# Mutating a minibinder against a rhodanese domain

The surface this binder comes to cover is a patchwork of strands, loops and helices, with aliphatic and aromatic side chains lying among polar and charged ones. It belongs to a rhodanese domain-containing protein from Pseudoalteromonas xiamenensis, and the sequence used here may be just one domain of that protein.

Target sequence: MDQIKFYESKLAFEMDAWDLHEAMKAGQDVVVLDVRQTPSFNKKHIDGAVSYPHKNITAENLADFNQNTLYVTYCDGLGCNAATNGALKMAKLGLNVKETHRWIELVE

The binder is a helical miniprotein of 70 residues, which at the outset has no reliably predicted position on the target.

Starting sequence: NENEKELKELKEELKELAKEAKKKAKSKIQKARAKILIKNNLIEAKGSEKVEDAKELIKNFIKQIKKILQ

All structures and outcomes here are computed, so each verdict reflects a prediction and not an experiment. Every variant is built on the running best and compared with it. Mutations are always in the binder, and the target's residues are identified as such.

## Variant 1: Lys39 to Met

The predicted effect of Lys39 to Met on binding is unfavorable. The mutation replaces a charged side chain in the binder's second helix with a nonpolar one of similar length. Neither sequence settles convincingly on the target, so there are no dependable contacts to explain the difference. The starting design remains the running best.

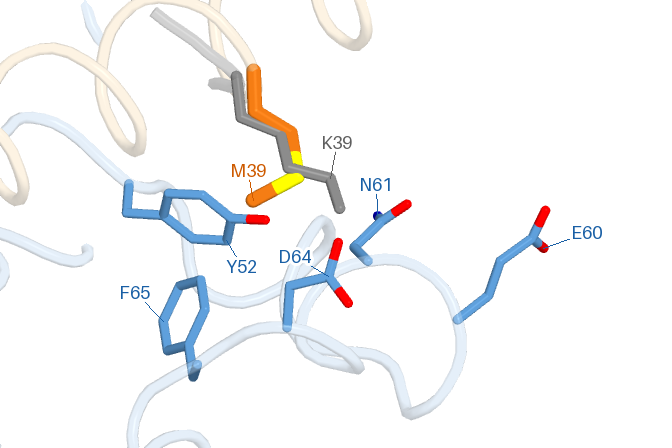
Lys39 to Met, with the old side chain in gray, the new one in orange, and the target's Tyr52, Glu60, Asn61, Asp64 and Phe65 in blue. These views use one predicted model apiece and draw its polar contacts as dashes; some don't hold up in repeat predictions, and the text doesn't count them.

## Variant 2: Ala32 to Gln and Ile36 to Val

With Ala32 to Gln and Ile36 to Val, the binder is predicted to bind the target far more tightly. The two positions lie a turn apart on the second helix, which now has a defined place on the target. Val36 sits against a hydrophobic patch formed by the target's Val31, Val50, Tyr52 and Phe65. Gln32 touches the target's Val31, Asn66 and Thr69 and forms a hydrogen bond with its Tyr71.

Valine is one carbon smaller than isoleucine and may fit the patch more comfortably, while glutamine reaches polar neighbors that alanine cannot. Because the mutations arrive together, neither can take the credit alone. Both are carried forward.

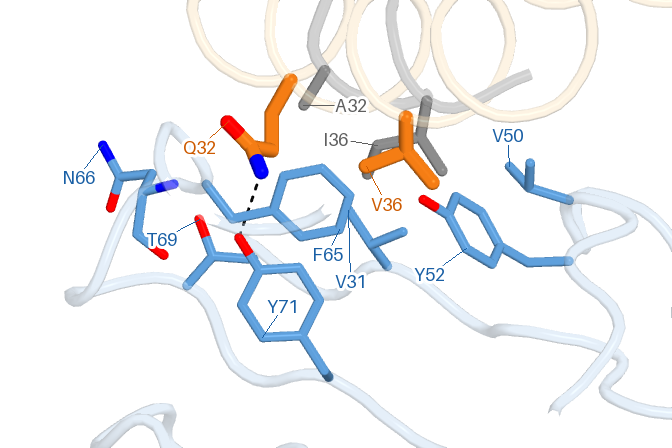
Ala32 to Gln and Ile36 to Val, with the target's Val31, Val50, Tyr52, Phe65, Asn66, Thr69 and Tyr71.

## Variant 3: Lys39 to Asn and Ile68 to Asp

Once Lys39 to Asn and Ile68 to Asp are in the sequence, the expected affinity is much lower. In the running best, Lys39 lies against the target's Tyr52 and Asn61, whereas Ile68, in the third helix, has no consistent contact with the target. The variant can no longer be placed with confidence. This comparison cannot say which mutation is responsible, and neither is kept.

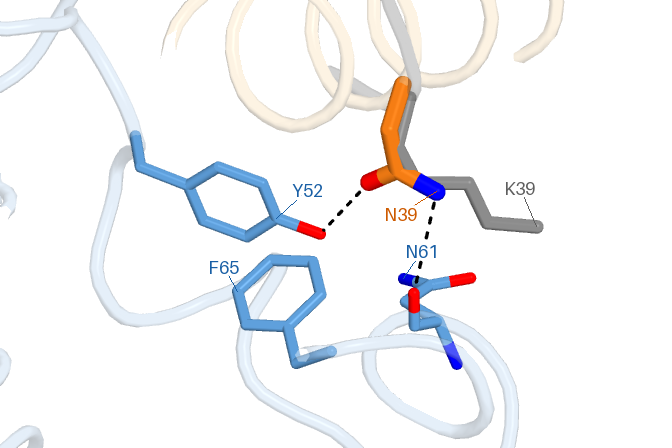
Lys39 to Asn, with the target's Tyr52, Asn61 and Phe65.

## Variant 4: Ile68 to Asp

On its own, Ile68 to Asp makes predicted binding much weaker. The binder again loses its defined position, although Ile68 has no steady target contact to give up. A plausible inference is that isoleucine helps hold the binder's helices together, a job that suits a small, charged aspartate poorly.

This mutation is enough to account for variant 3, which therefore says little about Asn39. Isoleucine stays.

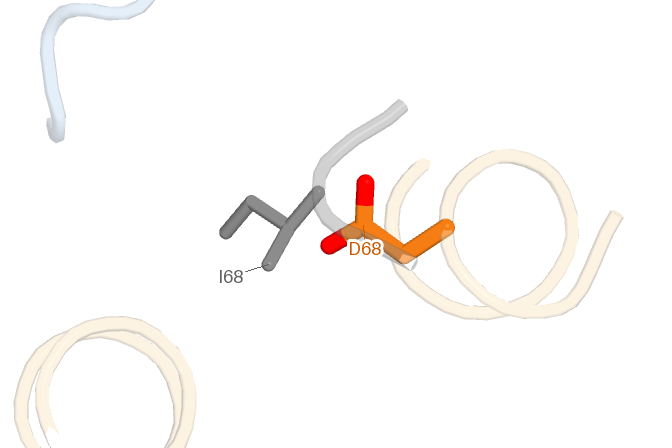
Ile68 to Asp, with the variant laid onto the earlier design's pose and no target residue near enough to be drawn.

## Variant 5: Gln64 to Met

With Gln64 to Met included, the binder is expected to track the running best closely. Both side chains rest against the target's Phe41 from the third helix, suggesting that this aromatic ring accepts a flexible neighbor whether its tip is polar or not. Elsewhere, Gln32 loses its contact with the target's Val31 and its hydrogen bond to Tyr71, with no evident net cost. The running best keeps Gln64.

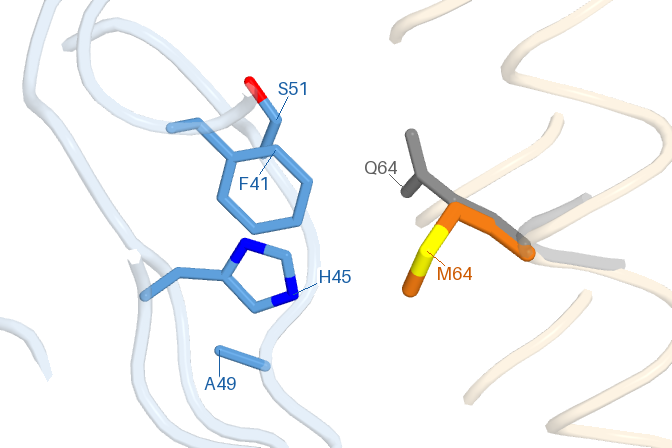
Gln64 to Met, with the target's Phe41, His45, Ala49 and Ser51.

## Variant 6: Glu44 to Asp and Glu56 to Gln

Introduced into the running best, Glu44 to Asp and Glu56 to Gln produce a large loss in predicted binding. Glu44, on the second helix, forms a hydrogen bond with the target's Asn56, while the binder's Glu56, on the third, only grazes the target's Asn42. The variant has no trustworthy bound structure.

Aspartate keeps the charge at position 44 but may be too short to reach its partner. The loss of charge at position 56 could also contribute. Both glutamates stay.

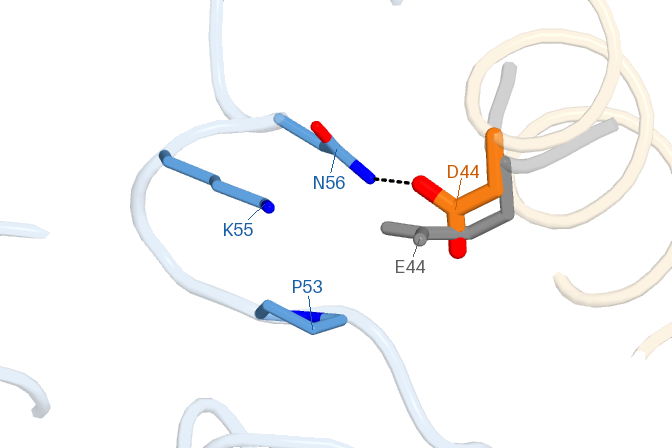
Glu44 to Asp, with the target's Pro53, Lys55 and Asn56.

## Variant 7: Arg33 to Leu and Glu44 to Arg

The computed effect of Arg33 to Leu with Glu44 to Arg is strongly unfavorable. Arg33, on the second helix, donates a hydrogen bond to the backbone of the target's Val30, which a leucine side chain cannot do. At position 44, a larger residue of opposite charge replaces the partner of the target's Asn56. Either change might explain why the binder no longer finds a clear position, and both are discarded.

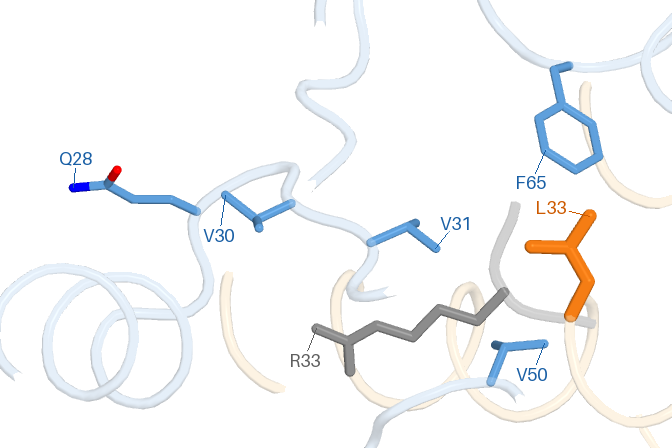
Arg33 to Leu, with the target's Gln28, Val30, Val31, Val50 and Phe65.

## Variant 8: Ile29 to Ser

With Ile29 to Ser, the modelled binder appears to hold the target more tightly. Ile29, early in the second helix, lies against Gly27 in a target loop, whereas serine makes no lasting contact. Arg33 now lies along the target's Val31 and Val50 and gives up its hydrogen bond to the Val30 backbone. Gln32 loses its interactions with the target's Val31 and Tyr71.

Removing a bulky nonpolar group beside a polar loop may let the helix settle more favorably. Ser29 joins the running best.

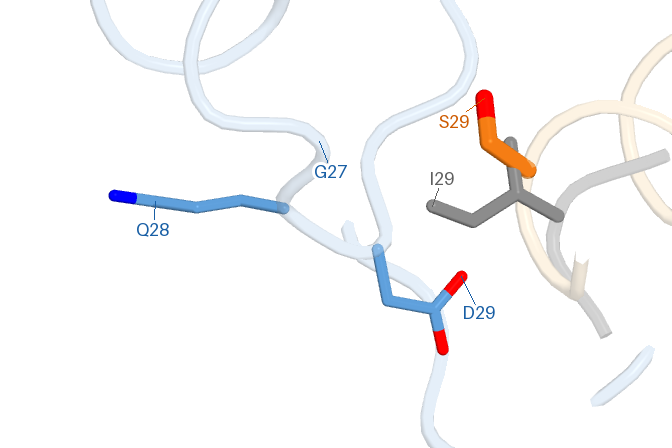
Ile29 to Ser, with the target's Gly27, Gln28 and Asp29.

## Variant 9: Lys28 to Glu and Lys39 to Asn

Once Lys28 to Glu and Lys39 to Asn are present, predicted affinity is higher. Lys39 now touches only the target's Asn61. Its replacement forms hydrogen bonds with the target's Tyr52 and the backbone of Asn61, and fits against Tyr52 and Phe65. A short amide suits a site where polar groups border aromatic rings.

Near the start of the same helix, Lys28 has a salt bridge with the target's Asp29, and Glu28 puts a like charge there instead. Arg33 also loosens its contact with the target's Val50. The contacts point to Asn39 as the likelier source of the gain, but no variant isolates it. Both mutations are carried forward.

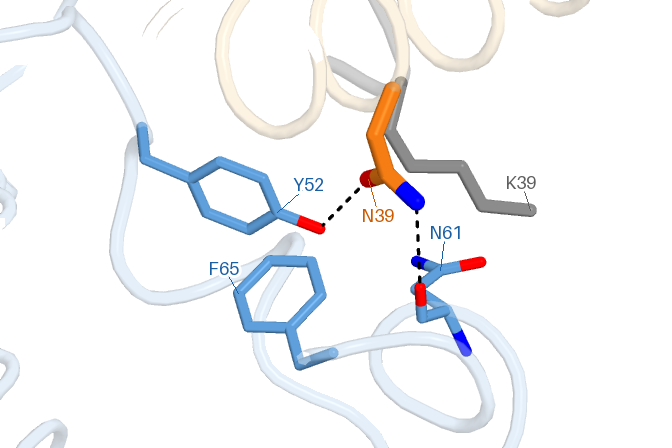
Lys39 to Asn, with the target's Tyr52, Asn61 and Phe65.

## Variant 10: Arg33 to Ile and Ile68 to Asp

Together, Arg33 to Ile and Ile68 to Asp make computed binding far weaker. In the running best, Arg33 brushes the target's Met24, Val30, Val31, Gly48 and Val50, and Ile68 still has no steady target partner. The variant cannot be reliably positioned. Since Asp68 has already been damaging alone, the result leaves the effect of Ile33 open. Neither is kept.

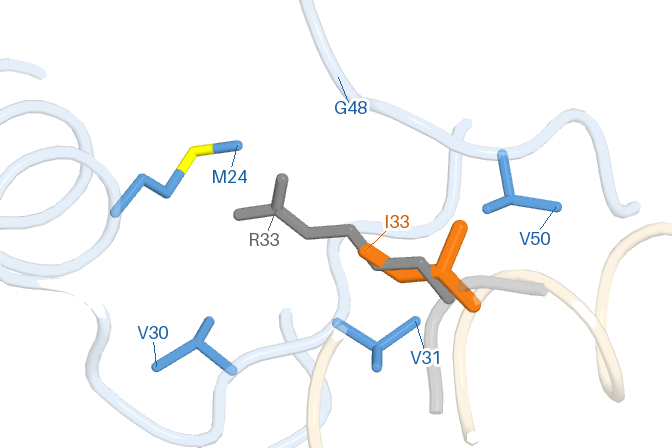
Arg33 to Ile, with the target's Met24, Val30, Val31, Gly48 and Val50.

## Variant 11: Arg33 to Ile

With Arg33 to Ile as its only mutation, the binder is predicted to fall far short of the running best. Isoleucine keeps light contact with the target's Val30, Val31, Gly48 and Val50 but no longer reaches Met24. Glu28 also ceases to lie near the target's Asp29.

These small changes do not explain so large a loss. Arginine's reach, flexibility or charge may matter, even among mostly nonpolar neighbors. Arg33 stays.

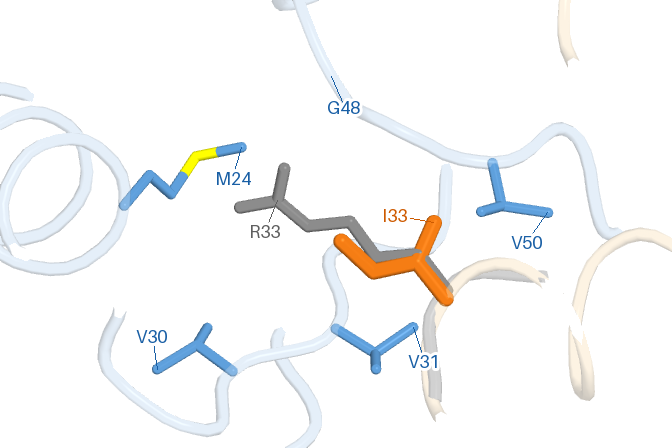
Arg33 to Ile as a single mutation, with the target's Met24, Val30, Val31, Gly48 and Val50.

## Variant 12: Glu28 to Asp

Introduced into the running best, Glu28 to Asp produces a loss in predicted binding. The shorter side chain has no regular target contact, so the close approach to the like-charged Asp29 of the target disappears. That should be harmless or helpful, and the contacts leave the outcome unexplained. Aspartate's weaker tendency to form a helix is one possible cause. Glu28 is retained.

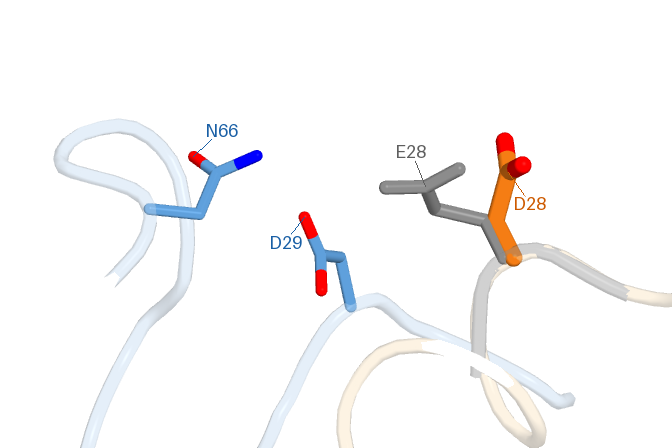
Glu28 to Asp, with the target's Asp29 and Asn66.

## Variant 13: Arg33 to Tyr and Val36 to Ile

The predicted effect of Arg33 to Tyr with Val36 to Ile is strongly unfavorable. Tyrosine puts a rigid ring where arginine skims the target, and isoleucine adds bulk against the target's Val31, Val50, Tyr52 and Phe65. The binder again lacks a dependable position, as it did in the earlier sequences carrying Ile36. Crowding at the patch is plausible, but losing Arg33 could be enough by itself. Both mutations are dropped.

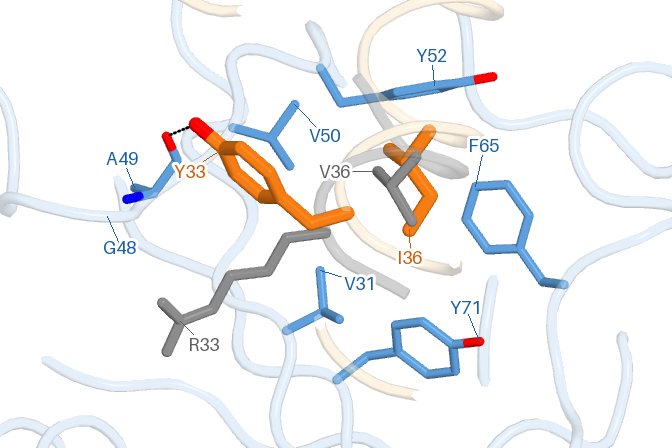
Arg33 to Tyr and Val36 to Ile, with the target's Val31, Gly48, Ala49, Val50, Tyr52, Phe65 and Tyr71.

## Variant 14: Ile68 to Asp

With Ile68 to Asp in the present running best, the binder is predicted to bind much less tightly. This time it keeps a defined position, and neither side chain at 68 steadily touches the target. Ser29 and Arg33 gain hydrogen bonds to the target's backbone at Val30 and Gly48, respectively, and Glu28 moves away from the target's Asp29.

These seemingly helpful changes do not rescue the variant, which fits the idea that Ile68 supports the binder's own fold. The mutation is not kept.

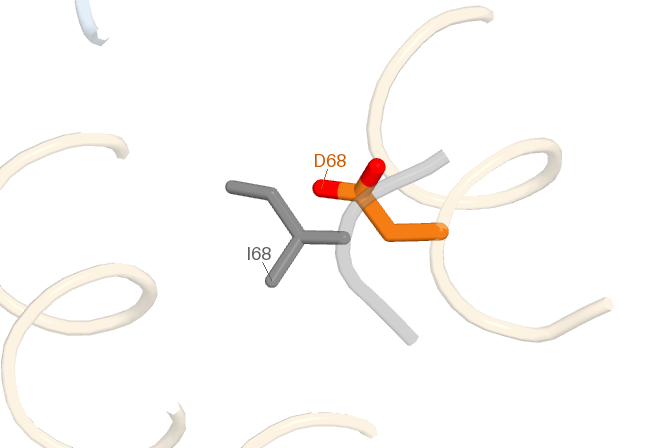
Ile68 to Asp, with no target residue close enough to be drawn.

## Variant 15: Glu13 to Arg and Ile68 to Asp

Once Glu13 to Arg and Ile68 to Asp are in the sequence, the expected affinity is far lower. Position 13 lies in the first helix, and neither mutated position holds a contact with the target before or after. Glu28 again draws away from the target's Asp29. Asp68 is sufficient to explain the loss, and the charge reversal at 13 does not make up for it. The running best is unchanged.

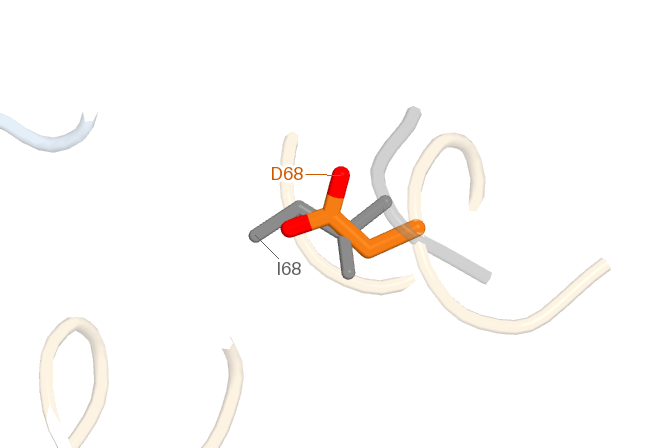
Ile68 to Asp in the double mutant, with no target residue within drawing range.

## Variant 16: Leu37 to Met

Leu37 to Met makes predicted binding much weaker. Both side chains meet the target's Val50 from the second helix, and in the variant Arg33 presses against that valine too. The contacts thus offer no clear reason for the loss. Branched leucine may fill this space more snugly than the slender, flexible methionine. Leu37 stays.

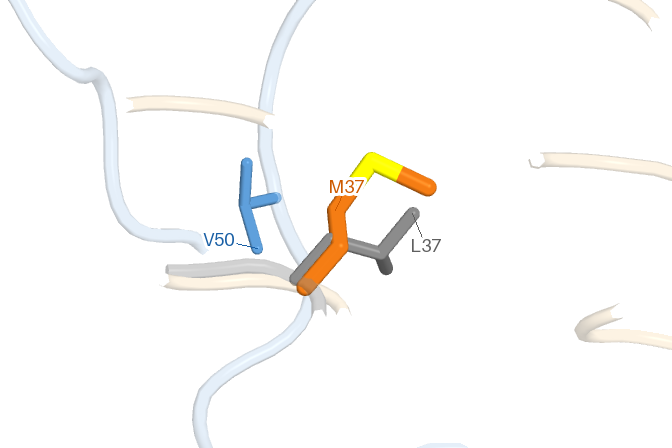
Leu37 to Met, with the target's Val50.

## Variant 17: Glu28 to Arg and Ile68 to Asp

As long as Glu28 to Arg and Ile68 to Asp are included, the binder is expected to underperform the running best by a wide margin. Arg28 restores a salt bridge with the target's Asp29, while position 68 remains without a partner. Ser29 gains a hydrogen bond to the target's Val30 backbone, and Gln32 gains contacts with its Val31 and Thr69. However, Val36 parts from the target's Val31, and Asn39 from its Phe65.

The salt bridge does not overcome the known cost of Asp68, and its own value cannot be read from this pair. Neither mutation is kept.

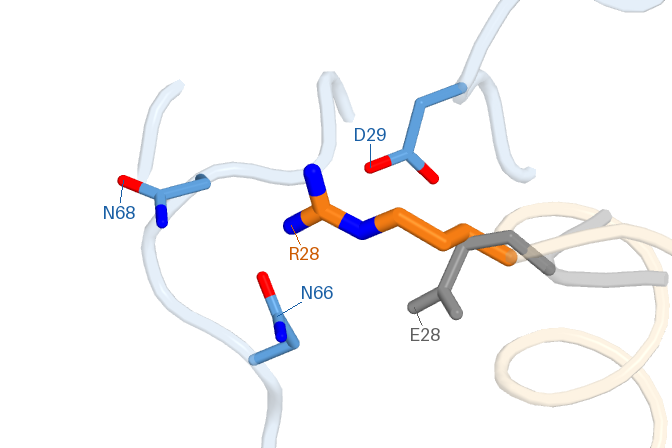
Glu28 to Arg, with the target's Asp29, Asn66 and Asn68.

## The final design

The best design overall is variant 9, which carries Lys28 to Glu, Ile29 to Ser, Ala32 to Gln, Ile36 to Val and Lys39 to Asn. It has a confidently modelled interface and is predicted to bind far better than the starting design.

Final sequence: NENEKELKELKEELKELAKEAKKKAKSESQKQRAKVLINNNLIEAKGSEKVEDAKELIKNFIKQIKKILQ

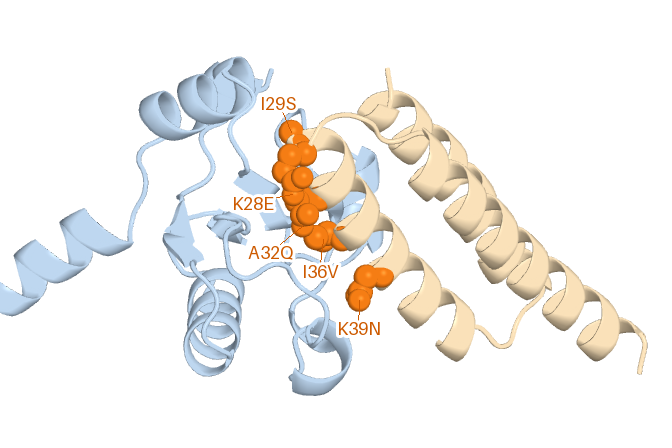
The whole final complex, with the target in pale blue, the binder in pale orange and the side chains that differ from the start as orange spheres.

## What this target wants from a binder

The predictions favor an interface carried by the second helix, with compact, branched nonpolar residues at its center. Val36 sits on the target's Val31, Val50, Tyr52 and Phe65, and Leu37 adds to the contact with Val50.

Around this center they favor polar side chains that reach hydrogen-bonding partners. Asn39 pairs with the target's Tyr52 and Asn61 backbone, Asn40 with its Ser51 backbone and Asn56, Glu44 with its Asn56, and Lys35 with its Asp64 backbone. Gln32 and Ile43 rest against the target's Asn66 and Asn61, respectively. Positions 35, 40 and 43 are never varied, so their roles rest on the modelled structure alone.

At the edges, the predictions prefer serine to isoleucine at 29, arginine to isoleucine at 33, and glutamate to aspartate at 28, although a salt bridge to the target's Asp29 is dispensable. Glutamine and methionine serve about equally at 64, against the target's Phe41.

The clearest changes to avoid are Ile33, Met37 and Asp68, while Ile36 and replacements of Glu44 are suspect but never tested alone. The predictions consistently favor keeping Ile68, a reminder that a residue can matter greatly without any steady contact with the target.